# Fitting a minibinder to LolA from Flavobacteriales

This site asks a binder to cover aromatic and aliphatic side chains while accommodating the charged and polar groups beside them, which are costly to bury without partners. The target is LolA, the outer membrane lipoprotein carrier protein from Flavobacteriales, and the binder has 64 residues. None of these binders has been made or assayed; structures and outcomes alike are predictions.

Target sequence: MKKILLLILGLYTMLSYSQGNSDAELLLNKVSENIKNYENIYINYAYTLQNIEEDINQTNNGSFVTEDEMWRFEMLGVTRIFDGNKLYSISPDDEEVTISSQDPEDETTITPNKMLYFYEEGYYFEMDESRFVGNGQFRKKIQYVKLIPKDSEAEIKYILLGIDTEFNQIYEVIETGKNETVTTISIVDFEFNLPLDSKLFIFDEEKYQDYYMNILD

Starting binder: QERRYSFLGQFLFFLFDSPPFSSGDSEEARELFEQLAIAYRDSDDAEFLARIENSLDYIRRRRR

Predicted structure:
Amino acid sequence: MKKILLLILGLYTMLSYSQGNSDAELLLNKVSENIKNYENIYINYAYTLQNIEEDINQTNNGSFVTEDEMWRFEMLGVTRIFDGNKLYSISPDDEEVTISSQDPEDETTITPNKMLYFYEEGYYFEMDESRFVGNGQFRKKIQYVKLIPKDSEAEIKYILLGIDTEFNQIYEVIETGKNETVTTISIVDFEFNLPLDSKLFIFDEEKYQDYYMNILD
Amino acid sequence: QERRYSFLGQFLFFLFDSPPFSSGDSEEARELFEQLAIAYRDSDDAEFLARIENSLDYIRRRRR
């Protein structure tokens, strides 16, 4: 009797856990489908590094815009532009531009475009809590999905991926490291299908004609 | 590849991928990488630590 009851309870727990994984996977599929269906995406974000024991709490802002295979990334005073063929890394402090060729089909290259889908591989999924953020009529319901790395040697315990369920958009990414370091990407602005200037993804050679051109080819 | 499943690792590898890493605000970049070096000083991930140190070496050489 007791052993049969324990087996039934164990099976119920496994079924409940499996249902939560299915719901999390469905939600993440909706997020991915939105990203694929947008003509372009603009993100303004805050990157926060925190460790209480080490008295670390630092925030830096960045931005990212993409259309098709092209993208522009700005953070820490560096601008990177991928025009679909070449990557330009522009450093005003150095008066230098680094130029390299990049194959969009090379799966070993990390790009901001690919990072929009980071959750699709390498993790187990668990549906986590939901909460409201903001006040009054501007409250948003955020559903968290816990991402647990399949690689047991990863430096992280898990990631909490916060999703705005009204729009199925990423709200924030909270990574908790094994060393108690917490790294957060907070989406400040998420916009899509904007009337973008095509020059946004083109390196302006005239503007930077006095910079050193470091060609890595 | 598989060692880059964490979002932190993917984001930071992208930041480290530029040999001329610098900033129009190089003080903020230096502070970030110094705090990363502190937070991860005991890490077993030698590639991650090396990328942090390479970025700091690059930033520090510009200050002379």
């Amino acid at each position: 009797m007791k052993k049969i009851l324990l087996l039934i309870l164990g099976l119920y727990t496994m079924l409940s856990y499996s249902q939560g994984n299915s719901d999390a996977e469905l939600l993440l599929n909706k997020v991915s489908e939105n990203i694929k269906n947008y003509e372009n995406i603009y993100i303004n974000y805050a990157y926060t590094l925190q460790n209480i024991e080490e008295d670390i709490n630092q925030t830096n802002n960045g931005s990212f815009v993409t259309e098709d295979e092209m993208w522009r990334f700005e953070m820490l005073g560096v601008t990177r532009i991928f025009d679909g063929n070449k990557l330009y890394s522009i450093s005003p402090d150095d008066e230098e531009v680094t130029i390299s060729s990049q194959d969009p089909e090379d799966e070993t290259t990390i790009t901001p475009n690919k990072m929009l889908y980071f959750y699709e591989e390498g993790y187990y999924f668990e549906m986590d809590e939901s909460r409201f953020v903001g006040n009054g009529q501007f409250r948003k319901k955020i559903q968290y999905v816990k991402l647990i790395p399949k690689d047991s040697e990863a430096e992280i315990k898990y990631i909490l991926l916060g999703i705005d369920t009204e729009f199925n958009q990423i709200y924030e990414v909270i990574e908790t490291g094994k060393n108690e370091t917490v790294t957060t990407i907070s989406i400040v602005d998420f916009e899509f299908n904007l009337p973008l200037d095509s020059k946004l993804f083109i390196f302006d050679e005239e503007k930077y004609q006095d910079y050193y051109m470091n060609i890595l080819d | 590849q598989e060692r880059r499943y964490s979002f932190l690792g993917q984001f930071l590898f992208f930041l480290f991928d530029s040999p001329p890493f610098s900033s129009g605000d190089s003080e903020e970049a230096r502070e970030l990488f110094e705090q990363l070096a502190i937070a991860y000083r005991d890490s077993d991930d030698a590639e991650f630590l090396a990328r942090i140190e390479n970025s700091l070496d690059y930033i520090r050489r510009r200050r002379r």

At the start, the binder's first helix sets Phe7, Phe11 and Phe14 against a surface that includes LolA's Tyr47, Phe73, Met115 and Ile185. Its second helix runs past LolA's Leu49, Ile56 and Thr181, and its third reaches LolA's Asp94. Each mutant is built from the running best, initially this design, and compared with it. Mutations always refer to the binder and are carried forward only when the mutant comes out ahead.

## Mutant 1

Q: How does E2Y/P19N/I38Y/Y40A fare?

A: It comes out far behind in the prediction. In binder helix 2, Ile38 originally rests against LolA's Glu54 and Ile56, and Tyr40 against LolA's Thr181. Enlarging one and truncating the other may spoil that fit, but the mutant cannot be placed reliably, so its contacts are unknown.

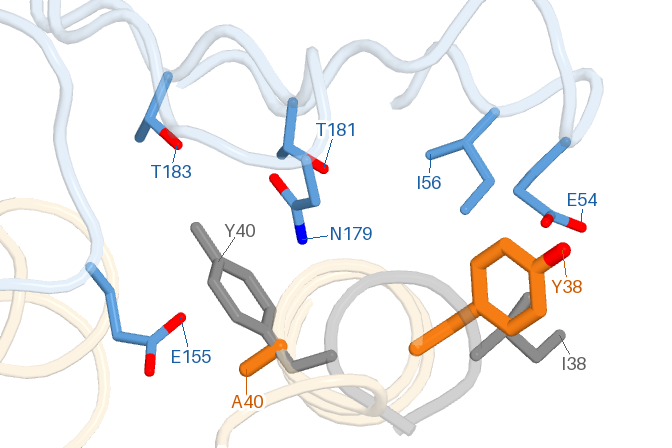
I38Y/Y40A laid onto the earlier pose near LolA's Glu54, Ile56 and Thr181, with old side chains gray, new ones orange and target residues blue. Dashes in these pictures mark polar contacts in a single prediction; the text counts only contacts that most of the models share.

## Mutant 2

Q: What do the loop mutations Y5W/S18Y do?

A: The prediction is about level. Binder Tyr18 gains a backbone hydrogen bond with LolA's Arg80, which serine only grazes, while binder Trp5 finds no steady partner. The bond from binder Tyr58 to LolA's Asp94 disappears, perhaps offsetting the gain.

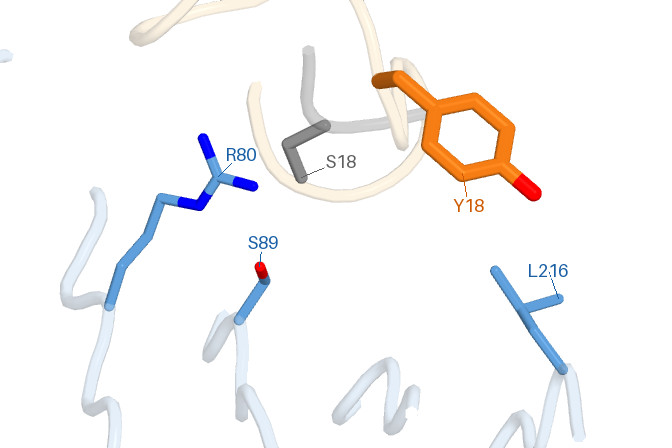
S18Y beside LolA's Arg80, Ser89 and Leu216.

## Mutant 3

Q: Where does L8Y/G24L/L32Q/D45P land?

A: Far behind in the prediction, with no dependable placement on LolA. Of the replaced residues, only Leu8 in helix 1 is firmly engaged, against LolA's Glu175 and Thr183. Tyrosine may crowd that spot, although the other mutations could disturb the binder's fold.

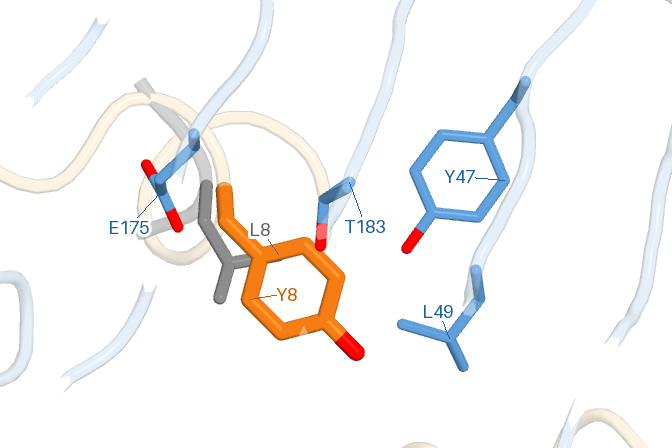
L8Y with LolA's Tyr47, Glu175 and Thr183.

## Mutant 4

Q: What follows from L8Y/L15F/E31R/R62I?

A: The mutant comes out behind in the prediction. The new rings find partners, Tyr8 at LolA's Tyr47 and Phe15 around LolA's Phe73 and Met75. However, binder position 62 in helix 3 loses its salt bridge to LolA's Asp94, and position 31 nearly leaves LolA's Gln58. These losses may outweigh the added packing.

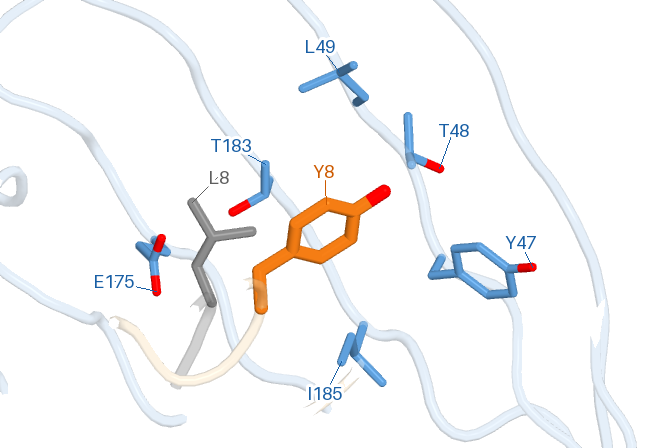
L8Y among LolA's Tyr47, Glu175, Thr183 and Ile185.

## Mutant 5

Q: How does F21L/S22A compare?

A: It draws about even in the prediction. Binder Phe21 lies against LolA's Leu76 and Val78, whereas leucine meets LolA's Ser89 and Thr98. Binder position 22 stays peripheral, and the loop seems able to settle in more than one way.

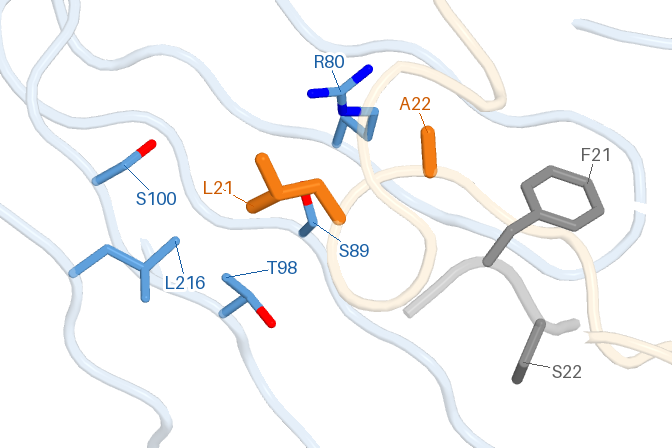
F21L/S22A near LolA's Ser89 and Thr98, with the old binder laid onto the new pose.

## Mutant 6

Q: What is the effect of G9K/Q35N?

A: It comes out ahead in the prediction and becomes the running best. In binder helix 1, Lys9 forms a salt bridge with LolA's Glu155, where glycine has no steady contact. In helix 2, the shorter Asn35 stays against LolA's Ile56 and hydrogen-bonds to its Gln58. Both plausibly help by pairing polar groups, but neither is tested alone.

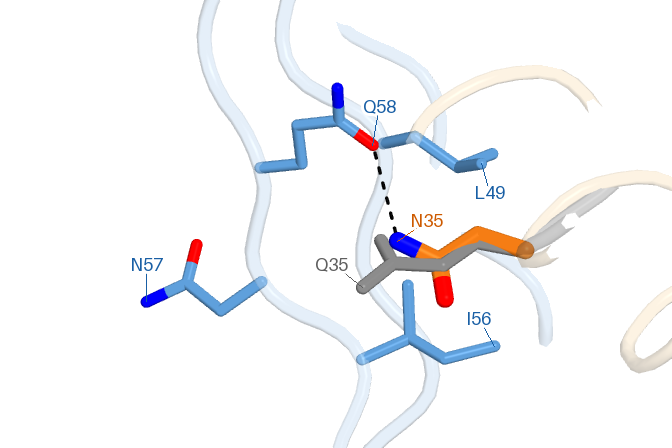
Q35N beside LolA's Ile56 and Gln58.

## Mutant 7

Q: Does D17E/A39S change the outcome?

A: The prediction is essentially unchanged. Binder position 39 in helix 2 keeps its backbone hydrogen bond with LolA's Asn179, so the hydroxyl appears to add little. Binder loop position 17 gives up only a faint contact with LolA's Arg80.

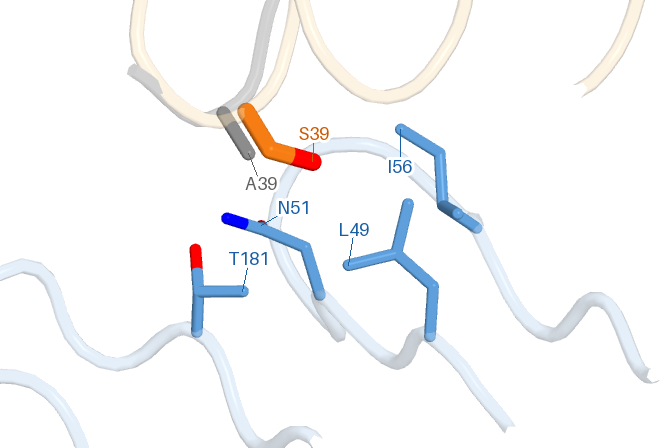
A39S near LolA's Leu49, Asn51, Ile56 and Thr181.

## Mutant 8

Q: How does S22Y/S23G/A29T/D44E fare?

A: The prediction puts it ahead, making it the running best. Binder loop residue Asp44 sits close to LolA's like-charged Glu155; the longer Glu44 instead makes a backbone hydrogen bond with it, possibly easing repulsion. The other mutated residues contact LolA faintly at most, though they may reshape the binder. Elsewhere, binder Tyr5 engages LolA's Gly122 and Tyr123. No single mutation can be credited.

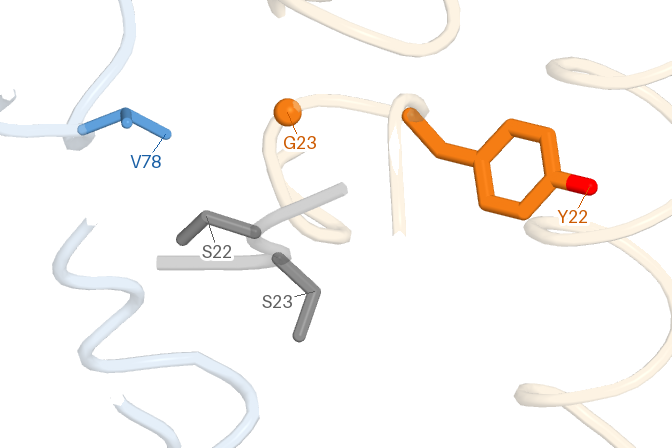
S22Y/S23G near LolA's Val78, with the old binder laid onto the new pose.

## Mutant 9

Q: What do R4M/S18Q do in the binder's loops?

A: They leave the prediction about level. Met4 gains a backbone hydrogen bond with LolA's Tyr123. Gln18 replaces a loosely engaged serine and bonds with LolA's Arg80 and Ile110. Such bonds may merely substitute for bonds to water.

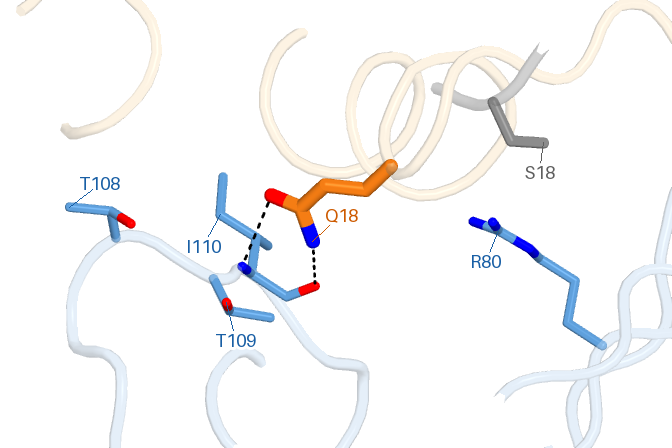
S18Q near LolA's Arg80, Thr109 and Ile110, with the old binder laid onto the new pose.

## Mutant 10

Q: Where does F11Y/Y40D land?

A: It comes out behind in the prediction. In binder helix 1, Tyr11 hydrogen-bonds to LolA's Tyr45 but loses phenylalanine's contact with LolA's Met75. Binder position 40 trades packing against LolA's Thr181 for a bond to its Asn179. Either added polarity in a greasy pocket or the missing ring could be responsible.

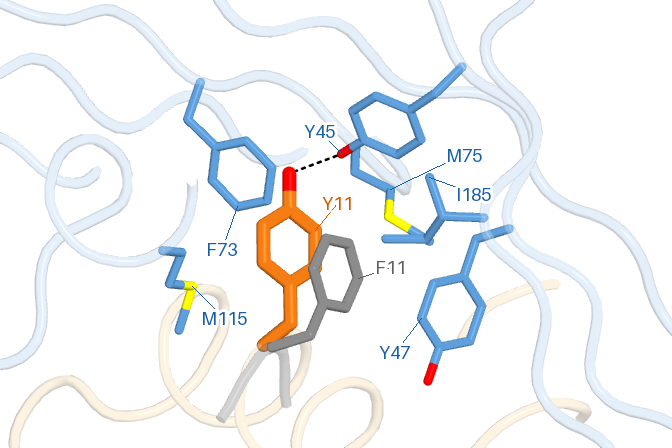
F11Y among LolA's Tyr45, Tyr47, Phe73 and Met75.

## Mutant 11

Q: How does F16M/E31Q compare?

A: It roughly ties in the prediction. Binder position 16 in helix 1 loses contact with LolA's Leu76, while Gln31 rests against LolA's Gln58 as glutamate does. Neither the ring nor the charge appears essential.

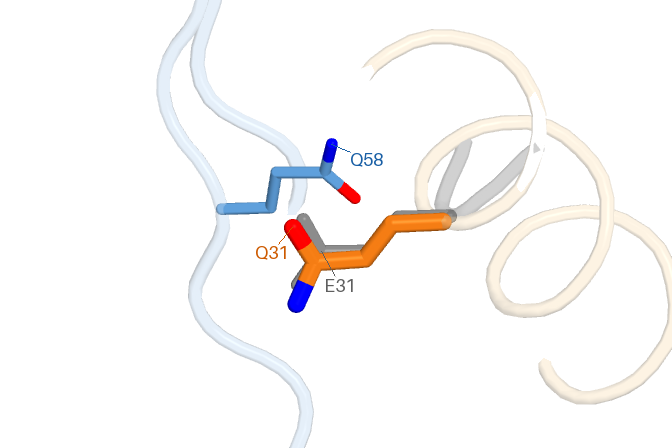
E31Q beside LolA's Gln58.

## Mutant 12

Q: What follows from E2K/L8Y/L36Q/R41I?

A: This mutant falls far behind in the prediction. In the binder's loops, position 2 leaves LolA's Ala154 and Glu155, and position 41 loses its salt bridge to LolA's Glu54. Binder Gln36 bonds to LolA's Tyr47 but sets an amide against its nonpolar Leu49, while binder Tyr8 retains leucine's partners. Lost pairing and mismatched polarity may both contribute.

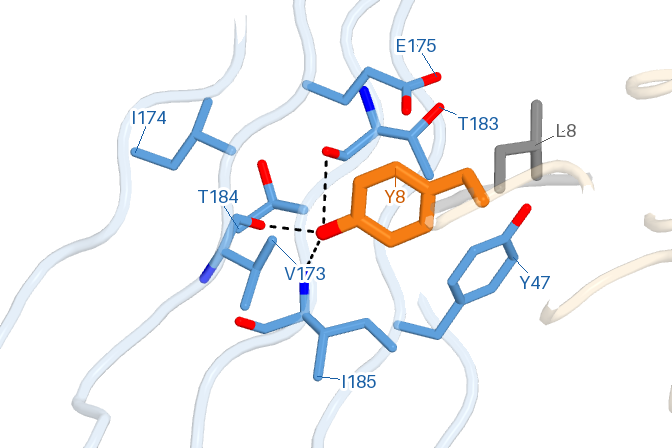
L8Y near LolA's Tyr47, Val173, Glu175 and Thr183.

## Mutant 13

Q: What is the effect of Y5I/D45N?

A: The prediction puts it behind. Binder Tyr5 lies along LolA's Gly122, Pro149, Asp151 and Ala154, whereas isoleucine holds no steady contact. Binder Phe7 and Leu8 also lose backbone hydrogen bonds with LolA's Glu175. Binder position 45 stays marginal, which points toward Y5I without isolating it.

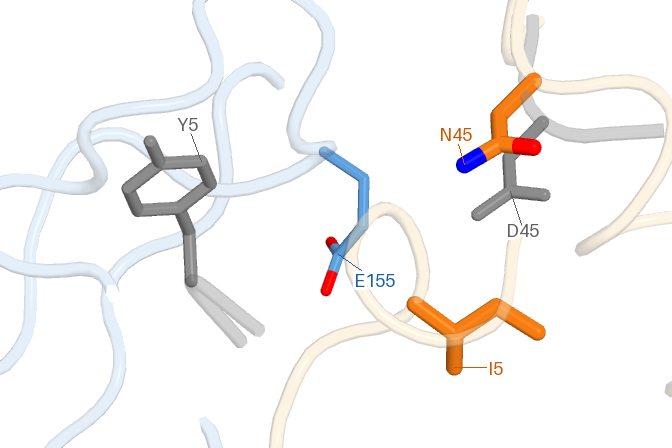
Y5I/D45N with LolA's Glu155, the old binder laid onto the new pose.

## Mutant 14

Q: How does F7Y/F14L/L15E/S43A fare?

A: It comes out behind in the prediction. Binder Tyr7 keeps phenylalanine's contacts, but position 14 loses LolA's Trp71 and Phe73, and position 43 loses its hydrogen bond to LolA's Glu155. Binder Glu15 pairs with LolA's Arg80 yet places charge against its Phe73 and Met75, which may cost more than the salt bridge returns.

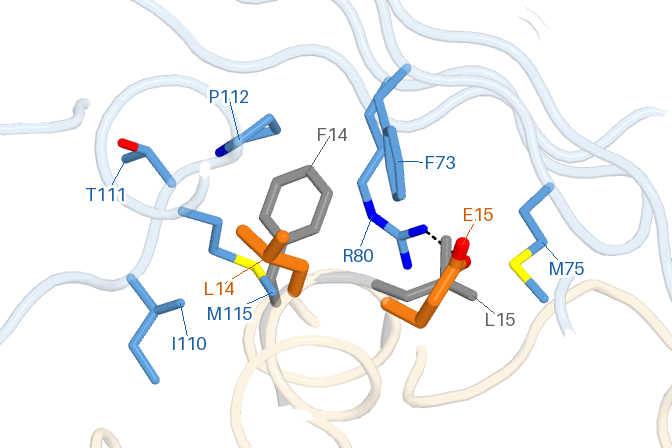
F14L/L15E among LolA's Phe73, Met75, Arg80 and Pro112.

## Mutant 15

Q: Does R4K/F14V change the outcome?

A: The prediction stays about level. Binder Val14 gives up LolA's Trp71 but retains its Phe73, Ile110 and Pro112, plus the backbone hydrogen bond with its Arg80. Binder position 4 remains peripheral. A smaller nonpolar side chain apparently suffices at 14.

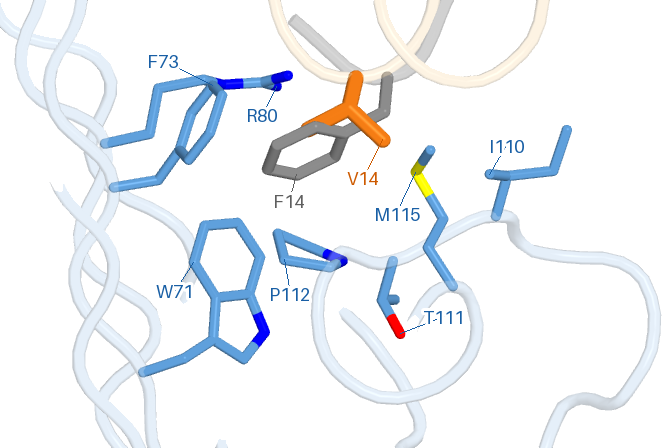
F14V with LolA's Trp71, Phe73, Arg80 and Pro112.

## Mutant 16

Q: Where does Y5N/F16I land?

A: About even in the prediction. Binder Asn5 sheds much of tyrosine's packing but keeps LolA's Pro149 and the backbone hydrogen bond with its Tyr123, so a ring seems dispensable here. Binder position 16 again releases LolA's Leu76 without evident cost.

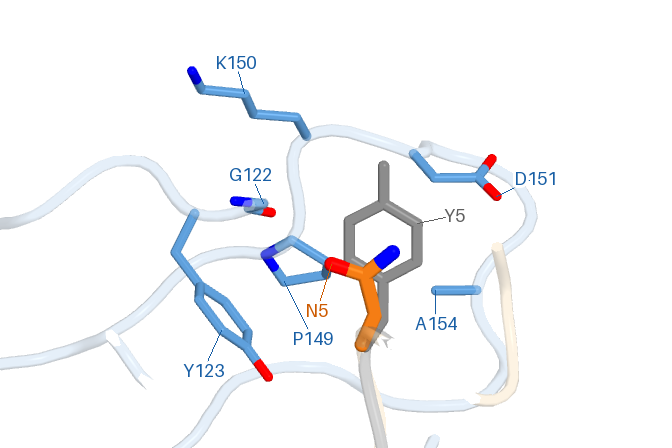
Y5N beside LolA's Gly122, Tyr123 and Pro149.

## Mutant 17

Q: How does S6R/Y40L compare?

A: It finishes behind in the prediction. Binder loop position 6 exchanges a hydrogen bond with LolA's Glu175 for a salt bridge, but binder Leu40 only skims LolA's Thr181. The lost tyrosine packing may be the cost, though arginine's bulk could also matter.

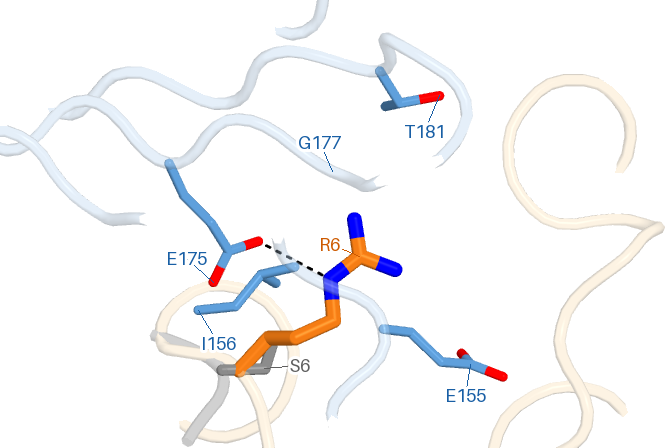
S6R near LolA's Ile156 and Glu175.

## Mutant 18

Q: What is the effect of E2Y/F11Y/L36Y/Y40K?

A: It comes out far behind in the prediction. Binder Tyr11 and Tyr36 add hydrogen bonds to LolA's Tyr45 and Tyr47, respectively. However, binder Lys40 scarcely reaches LolA's Thr181, and position 2 moves from LolA's Ala154 and Glu155 to its Ile110. The new bonds seem unable to compensate.

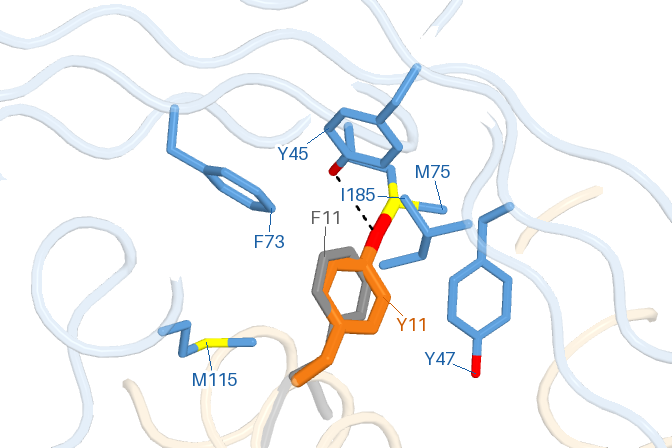
F11Y surrounded by LolA's Tyr45, Tyr47, Met115 and Ile185.

## The resulting design

Mutant 8 is the overall best. It carries G9K/S22Y/S23G/A29T/Q35N/D44E and comes out far ahead of the start in the prediction, with a confidently modelled interface.

Final binder: QERRYSFLKQFLFFLFDSPPFYGGDSEETRELFENLAIAYRDSEDAEFLARIENSLDYIRRRRR

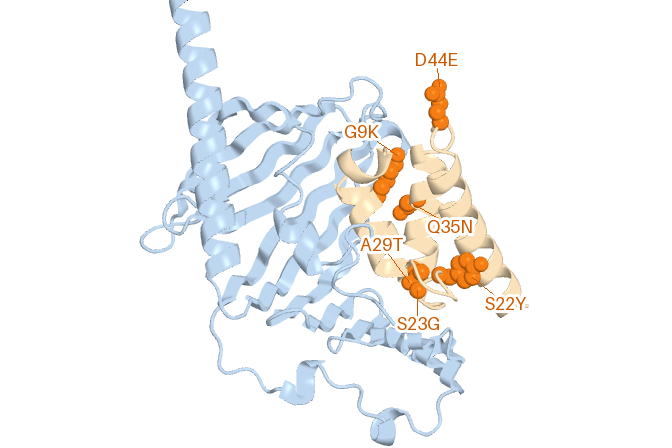
The final complex, with LolA pale blue, the binder pale orange and side chains that differ from the start as orange spheres.

## What LolA wants from a binder

The predictions favor a nonpolar face on binder helix 1, formed by Phe7, Leu8, Phe11, Phe14 and Leu15, with valine tolerated at 14. On helix 2, they favor Leu36 against LolA's Leu49 and Tyr40 against its Thr181.

Around this core, they favor matched polar groups. Binder Lys9 and Glu44 engage LolA's Glu155, binder Asn35 bonds to LolA's Gln58, and binder Arg41 and Arg62 form salt bridges with LolA's Glu54 and Asp94. Binder positions 4, 16, 18 and 21 appear more forgiving.

The predictions argue against replacing binder Tyr40 or Glu2, putting tyrosine at 8 or 11, adding polarity at 15 or 36, and removing the bridging arginines. These changes always arrive with others, so each warning is an inference. An extra hydrogen bond or salt bridge does not ensure better predicted binding; the favored designs add polar partners while leaving the nonpolar core in place.